# Designing a minibinder against dephospho-CoA kinase

The target is dephospho-CoA kinase from Yersinia pseudotuberculosis serotype I.

Target sequence: MTYIVALTGGIGSGKSTVANAFANLGVPLVDADIIARQVVEPGTSALAAIASRYGENILQQDGSLNRAALRQKIFSEQQEKAWLNSLLHPLIQQETQRQLAGIDQPYALWVVPLLVENGLHHRADRVLVVDVTPDIQLARTMARDGITRQQAENILASQVSRQQRLACADDIIDNSGDPLMIAQHVASLHHRYLKLATAAQQDLHQ

Starting binder: SLYEEYMDEFASIFKNLSPPERRMLRSLYFQFIAAAKRLDDEDDDERLQELYDRFLDQAFIYLFIFPPQ

This is the structural model for those sequences.
Amino acid sequence: MTYIVALTGGIGSGKSTVANAFANLGVPLVDADIIARQVVEPGTSALAAIASRYGENILQQDGSLNRAALRQKIFSEQQEKAWLNSLLHPLIQQETQRQLAGIDQPYALWVVPLLVENGLHHRADRVLVVDVTPDIQLARTMARDGITRQQAENILASQVSRQQRLACADDIIDNSGDPLMIAQHVASLHHRYLKLATAAQQDLHQ
Amino acid sequence: SLYEEYMDEFASIFKNLSPPERRMLRSLYFQFIAAAKRLDDEDDDERLQELYDRFLDQAFIYLFIFPPQ
Repeated sequence: MTYIVALTGGIGSGKSTVANAFANLGVPLVDADIIARQVVEPGTSALAAIASRYGENILQQDGSLNRAALRQKIFSEQQEKAWLNSLLHPLIQQETQRQLAGIDQPYALWVVPLLVENGLHHRADRVLVVDVTPDIQLARTMARDGITRQQAENILASQVSRQQRLACADDIIDNSGDPLMIAQHVASLHHRYLKLATAAQQDLHQ
Repeated sequence: SLYEEYMDEFASIFKNLSPPERRMLRSLYFQFIAAAKRLDDEDDDERLQELYDRFLDQAFIYLFIFPPQ
């Protein structure tokens, strides 16, 4: 059974920087956004079912899903949204478990949007929060999209608060400062996660 | 304007979402309207269309990552 470390952080925290640092140490990333896209790639049962229901016009010339055409059906018709949801959600869950089961490394980093907001942090063995000070979070959010302070504040208010996010954390990595300190902290957490994964596996064998 | 058309279109989509789905998409929506307002002020309809397509695509993906509640 693979030990799961869930990675989260608010907008502007730099989750991808931390995720990439773990990946550079050989830690596999299991990414919910990527999985959701993979389950409808050419050759999948889901794409075949979608094409069967909506006709070949739902496909592009290269055989990939015409996402814009499918969105038109889903957003205008509740029955079609329900059908597609019943098809895709179990397949996304199945693919997530398949990827976790295929991991040979002692632990994996699970990346899923809105981890805390959807209560998904309870499904992980460990929760790693990427944190930045409120001023840095606000500045990075403003700069990313060229938006006003009030607009950035509205975005931040639409997510769980920094306090709520930190309250769910088993570990916190501060991404406010020197990139070298980030790499050192990631290396330290990596060693800790290897020990935790080994301990969890020994408990299962008792 | 194209901005107003997209806002009207999304309002129609939004009414078909459950309360948990609306809550889930709120952050994406606020990110979209903030960036879209800037592009509308700049008269950059091409980039505004690209932004809206990416927003709708991401909203679509979120609806299937999480179970309906």

All structures and binding outcomes here are computed predictions, not measurements.

## L56R/P68L

With the starting binder as our reference, what happens when helix 3 takes an arginine and the terminal loop a leucine?

Result: Computed binding goes down sharply. Binder L56 lay against target R71 and F75; arginine loses F75 and puts a positive charge beside R71, suggesting repulsion. The loop replacement also loses target N85, so both may contribute.

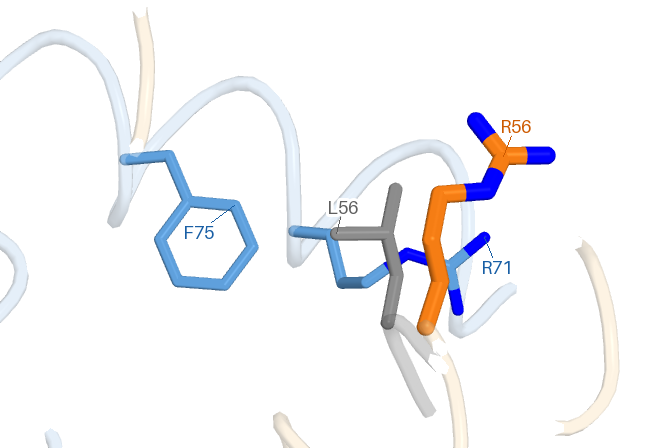
L56R beside target R71 and F75, with the old side chain gray, the new one orange and target residues blue. In every panel, a dashed line is a polar contact in that particular model; the description keeps to bonds found in a majority of the models.

## F60R/F64V

Can arginine and valine stand in for two phenylalanines on helix 3?

Result: The variant is predicted to bind far more weakly and cannot be placed reliably. The rings covered a largely hydrophobic target patch including L70, I74, L84 and L88. Adding charge while shrinking a side chain plausibly disrupts that fit.

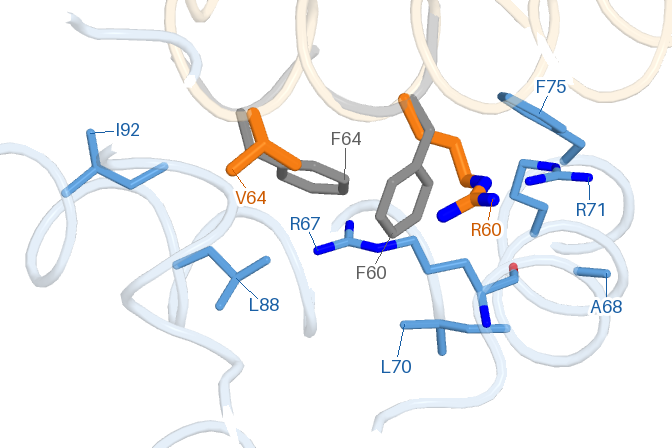
F60R/F64V laid onto the reference pose, near target L70, R71, F75 and L88.

## I61W/F66Y

What do larger aromatic side chains do in helix 3 and the loop?

Result: Computed binding goes down. Binder W61 reaches target V40 and R67 but leaves D33, while binder Y66 loses target L114 and N118. Either the bulky tryptophan or the added hydroxyl may disturb the packing.

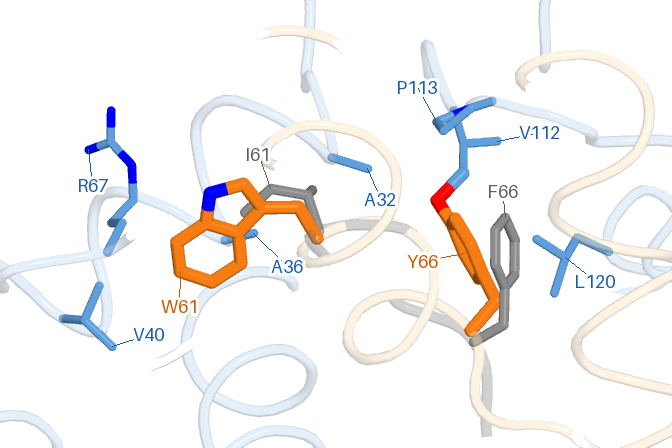
I61W/F66Y with target A36, V40, R67, V112, P113 and L120.

## D57L/F64L

Suppose an aspartate and a phenylalanine on helix 3 both become leucine?

Result: Much weaker binding is predicted. Binder D57 formed salt bridges with target R37 and R71, which uncharged leucine cannot make. Binder L64 keeps target L88 and the backbone hydrogen bond to H89, but loses I74, L84 and N85.

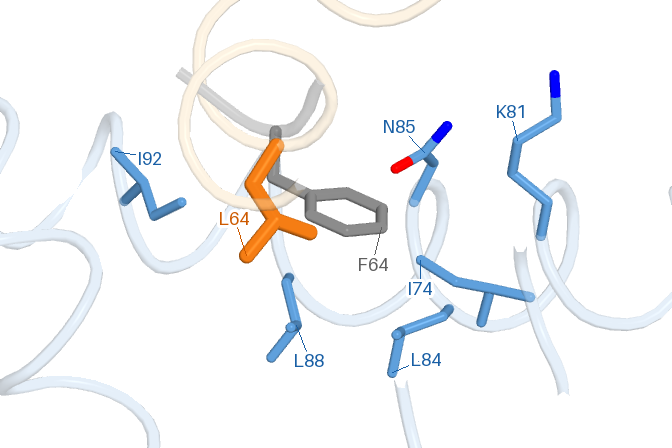
F64L among target I74, L84, N85 and L88.

## F60I/F64L

What if F64L comes with isoleucine at position 60 instead?

Result: Computed binding is about unchanged, and the reference stays. Binder I60 meets target R71, I74 and F75, while binder L64 meets target L84 and L88. Neither ring seems essential, which points toward D57L as the main cost in the previous variant.

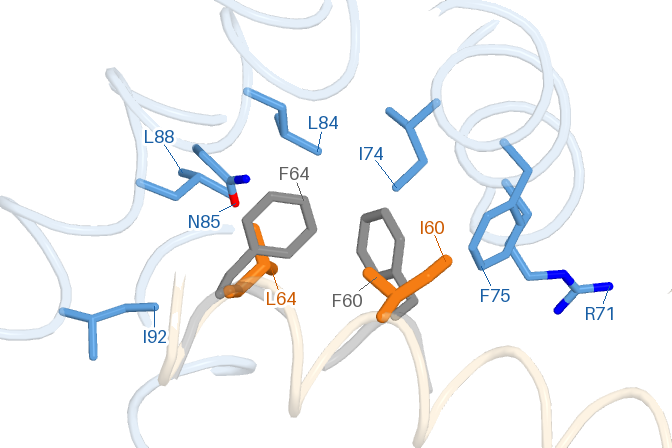
F60I/F64L with target R71, I74, F75, L84 and L88.

## R26E/F64A

How does a charge reversal on helix 2 combine with alanine at position 64?

Result: Computed binding goes far down, with no dependable model of the complex. In the reference, binder R26 rests on target S158. Alanine is probably too short to cover target L84 and L88, but the two replacements cannot be separated.

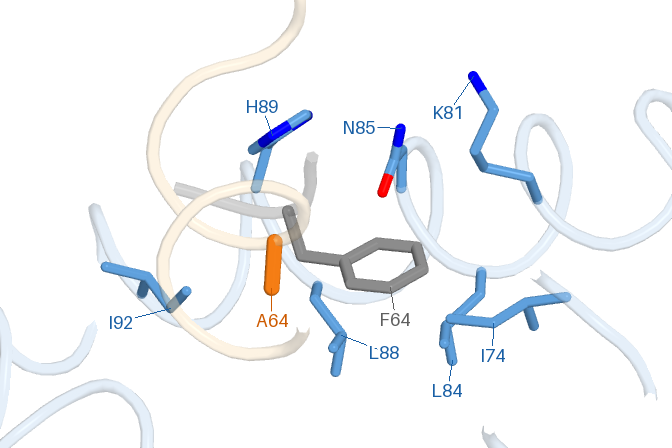
F64A near target L84, N85, L88 and H89.

## L63I/F64Q

What about isoleucine and a polar glutamine near the end of helix 3?

Result: This variant is predicted to bind more tightly and becomes the reference. Binder I63 touches target K81 in place of F75. Binder Q64 retains target L84, L88 and H89, and adds a hydrogen bond to N85. Glutamine may suit this mixed surface by offering both a carbon chain and an amide, though neither replacement is tested alone.

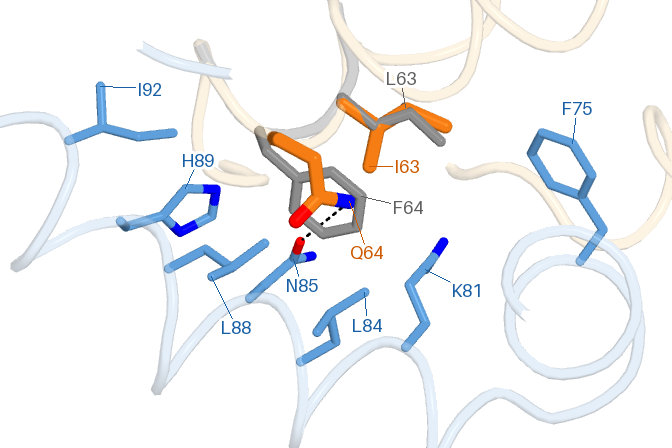
L63I/F64Q with target F75, K81, L84, N85, L88 and H89.

## K37P/D57Y

How does the binder respond to proline in helix 2 and tyrosine in helix 3?

Result: Computed binding goes down steeply, and the binder's placement is uncertain. Tyrosine removes the charge that pairs with target R37, R67 and R71 in the reference. Binder K37 only grazed target Q151, but proline could distort its helix.

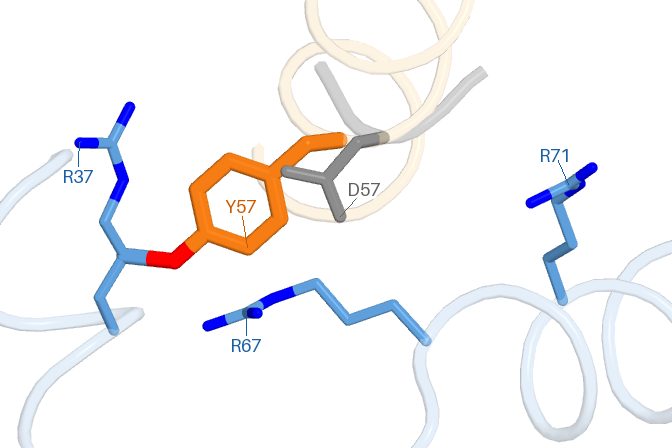
D57Y beside target R37, R67 and R71.

## A34H/L56Q

What follows from histidine on helix 2 and glutamine on helix 3?

Result: The variant is predicted to bind much more weakly. Binder H34 keeps target I147 and Q151 and adds I155, whereas binder Q56 loses target F75. That lost hydrophobic contact may matter, as may crowding by histidine.

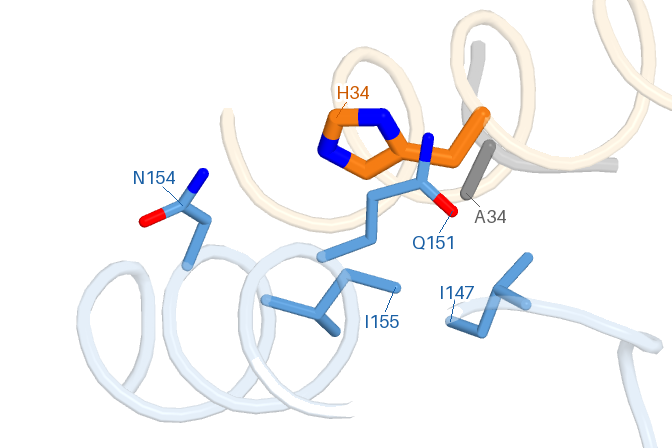
A34H with target I147, Q151, N154 and I155.

## D57Q/Q58D

Does it matter if neighbouring aspartate and glutamine trade places on helix 3?

Result: Computed binding goes down greatly, and no trustworthy arrangement emerges. Net charge is unchanged, but the acid leaves the target's arginines for a position that hydrogen-bonded to target D33. The swap probably exchanges attraction for repulsion.

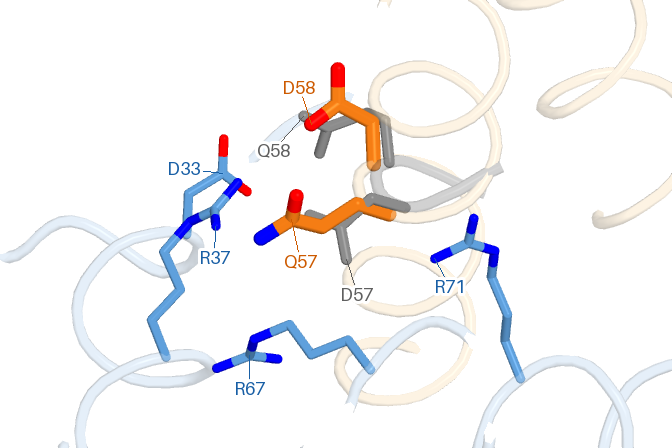
D57Q/Q58D with target D33, R37, R67 and R71.

## I61Y/P68K

How do tyrosine in helix 3 and lysine in the loop fare?

Result: The pair is predicted to bind more weakly. Like tryptophan earlier, binder Y61 gains target R67 and loses D33, hinting that isoleucine fits better. Binder K68 finds no stable partner, though the proline made only glancing contact.

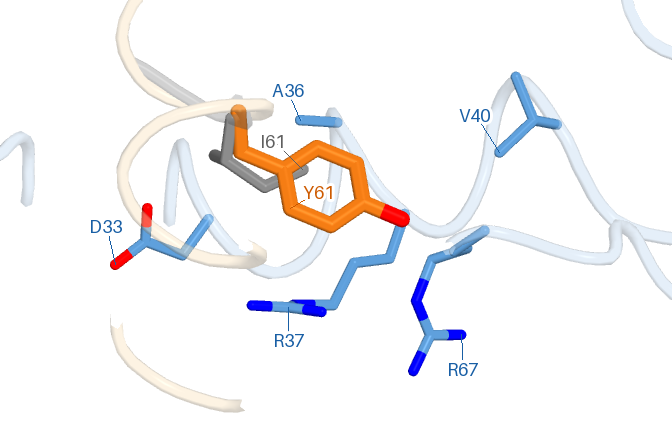
I61Y near target D33, A36, R37 and R67.

## I13R/Q64K

What happens with new positive charges on helices 1 and 3?

Result: Computed binding goes down heavily, leaving the complex poorly defined. Binder I13 lay on target F75, and binder Q64 on target L84 and L88. Burying charge against either hydrophobic surface is likely to be costly.

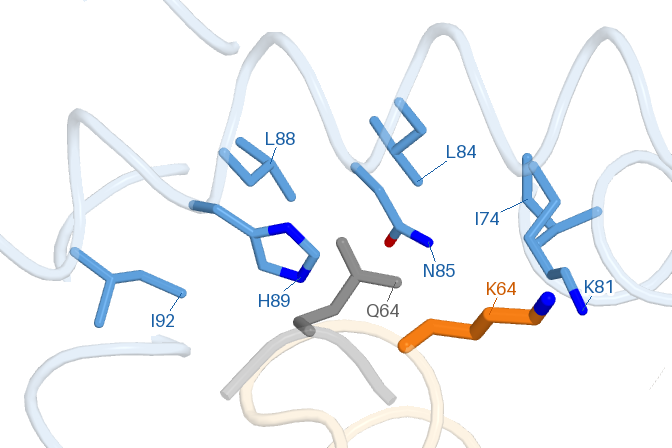
Q64K laid onto the reference pose, near target L84, N85, L88 and H89.

## N16T/F60L

Suppose helix 1 takes a threonine and position 60 a leucine?

Result: Computed binding goes up, and both replacements enter the reference. Binder T16 keeps a backbone hydrogen bond to target Q78 but loses the bond to F75's backbone. Binder L60 retains target L70 and I74, trading R71 and L84 for F75.

Elsewhere, binder Q58 gains a hydrogen bond to target R37, while binder Q64 loses target L84 and N85. Leucine may let the helix settle differently, but these mixed changes do not clearly explain the gain.

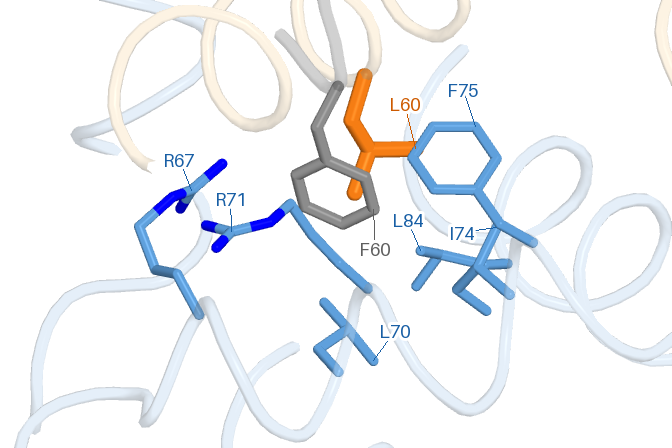
F60L among target L70, R71, I74, F75 and L84.

## D53T/L56F

What do threonine and phenylalanine do a turn apart on helix 3?

Result: Computed binding goes down. Binder F56 keeps target R71 and F75, and both new residues touch target A68. However, target R71 loses its salt bridges to binder positions 53 and 57. A new one from binder E9 apparently does not compensate.

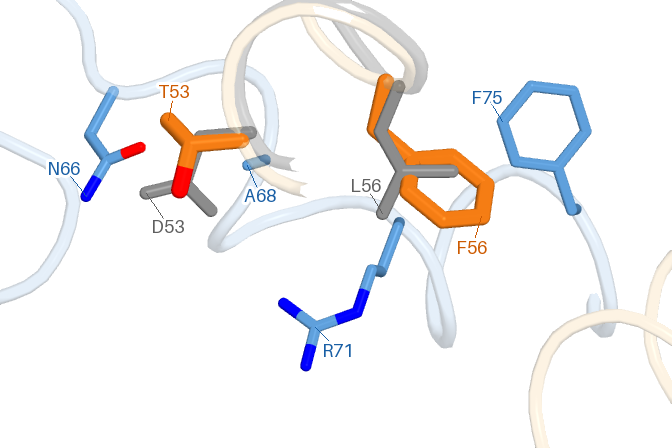
D53T/L56F with target N66, A68, R71 and F75.

## Q31L/L56E

What if helix 2 gains a leucine while helix 3 exchanges one for glutamate?

Result: Far weaker binding is predicted. Binder E56 forms a salt bridge with target R71 but loses F75, as arginine and glutamine did. Binder L31 loses the hydrogen bond to target R144, and binder S27 loses those to target S158 and Q159. Either site could account for the drop.

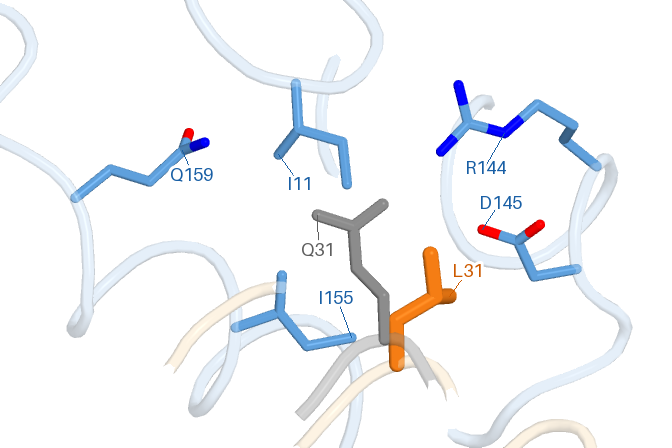
Q31L near target I11, R144, D145, I155 and Q159.

## I13V/I65L

How do conservative hydrophobic replacements on helices 1 and 3 compare?

Result: Computed binding holds about level, so the reference stays. Binder V13 still touches target F75. Binder L65 keeps target A32 and P113, gaining I92 while losing A36 and the backbone bond to H89. Both positions seem to tolerate modest changes in shape.

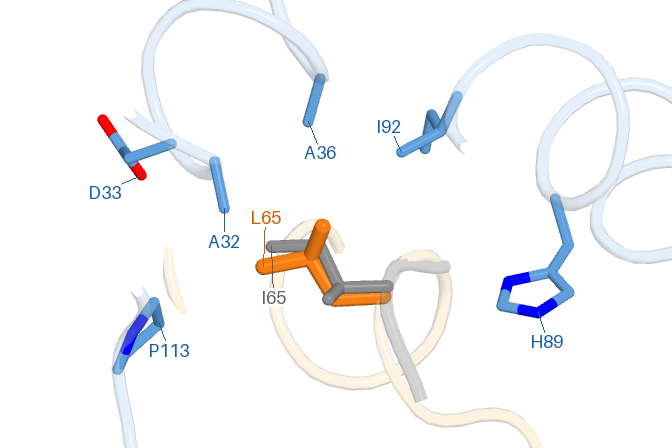
I65L with target A32, A36, H89, I92 and P113.

## What the target wants from a binder

The best design carries N16T/F60L/L63I/F64Q and is predicted to bind more tightly than the start.

Final binder: SLYEEYMDEFASIFKTLSPPERRMLRSLYFQFIAAAKRLDDEDDDERLQELYDRFLDQALIYIQIFPPQ

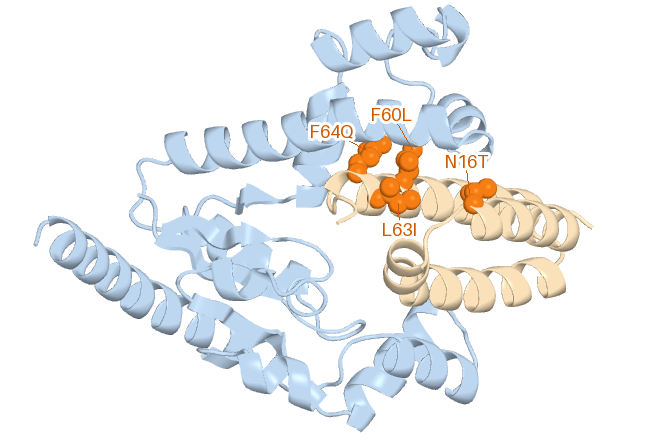
The final complex, with the target pale blue, the binder pale orange and the N16T/F60L/L63I/F64Q side chains as orange spheres.

The predictions favor an interface built around binder helix 3, although paired replacements make each positional preference an inference. Acids at binder positions 53 and 57 meet target R71, with the latter also reaching target R37 and R67. Moderately sized hydrophobic residues at binder positions 13, 56 and 60 cover target F75, while those at 61 and 65 fit near target A36. Position 64 accepts phenylalanine, leucine or glutamine, depending on the accompanying replacements, with glutamine in the best design.

Around this core, the predictions favor keeping binder F66 against target V112, P113 and L114, and polar binder S27 and Q31 for hydrogen bonds to target S158, Q159 and R144. They disfavor variants that remove or move the acids, put polar residues at 56 or large rings at 61, add positive charge at 13, 60 or 64, shrink 64 to alanine or valine, or place proline within helix 2.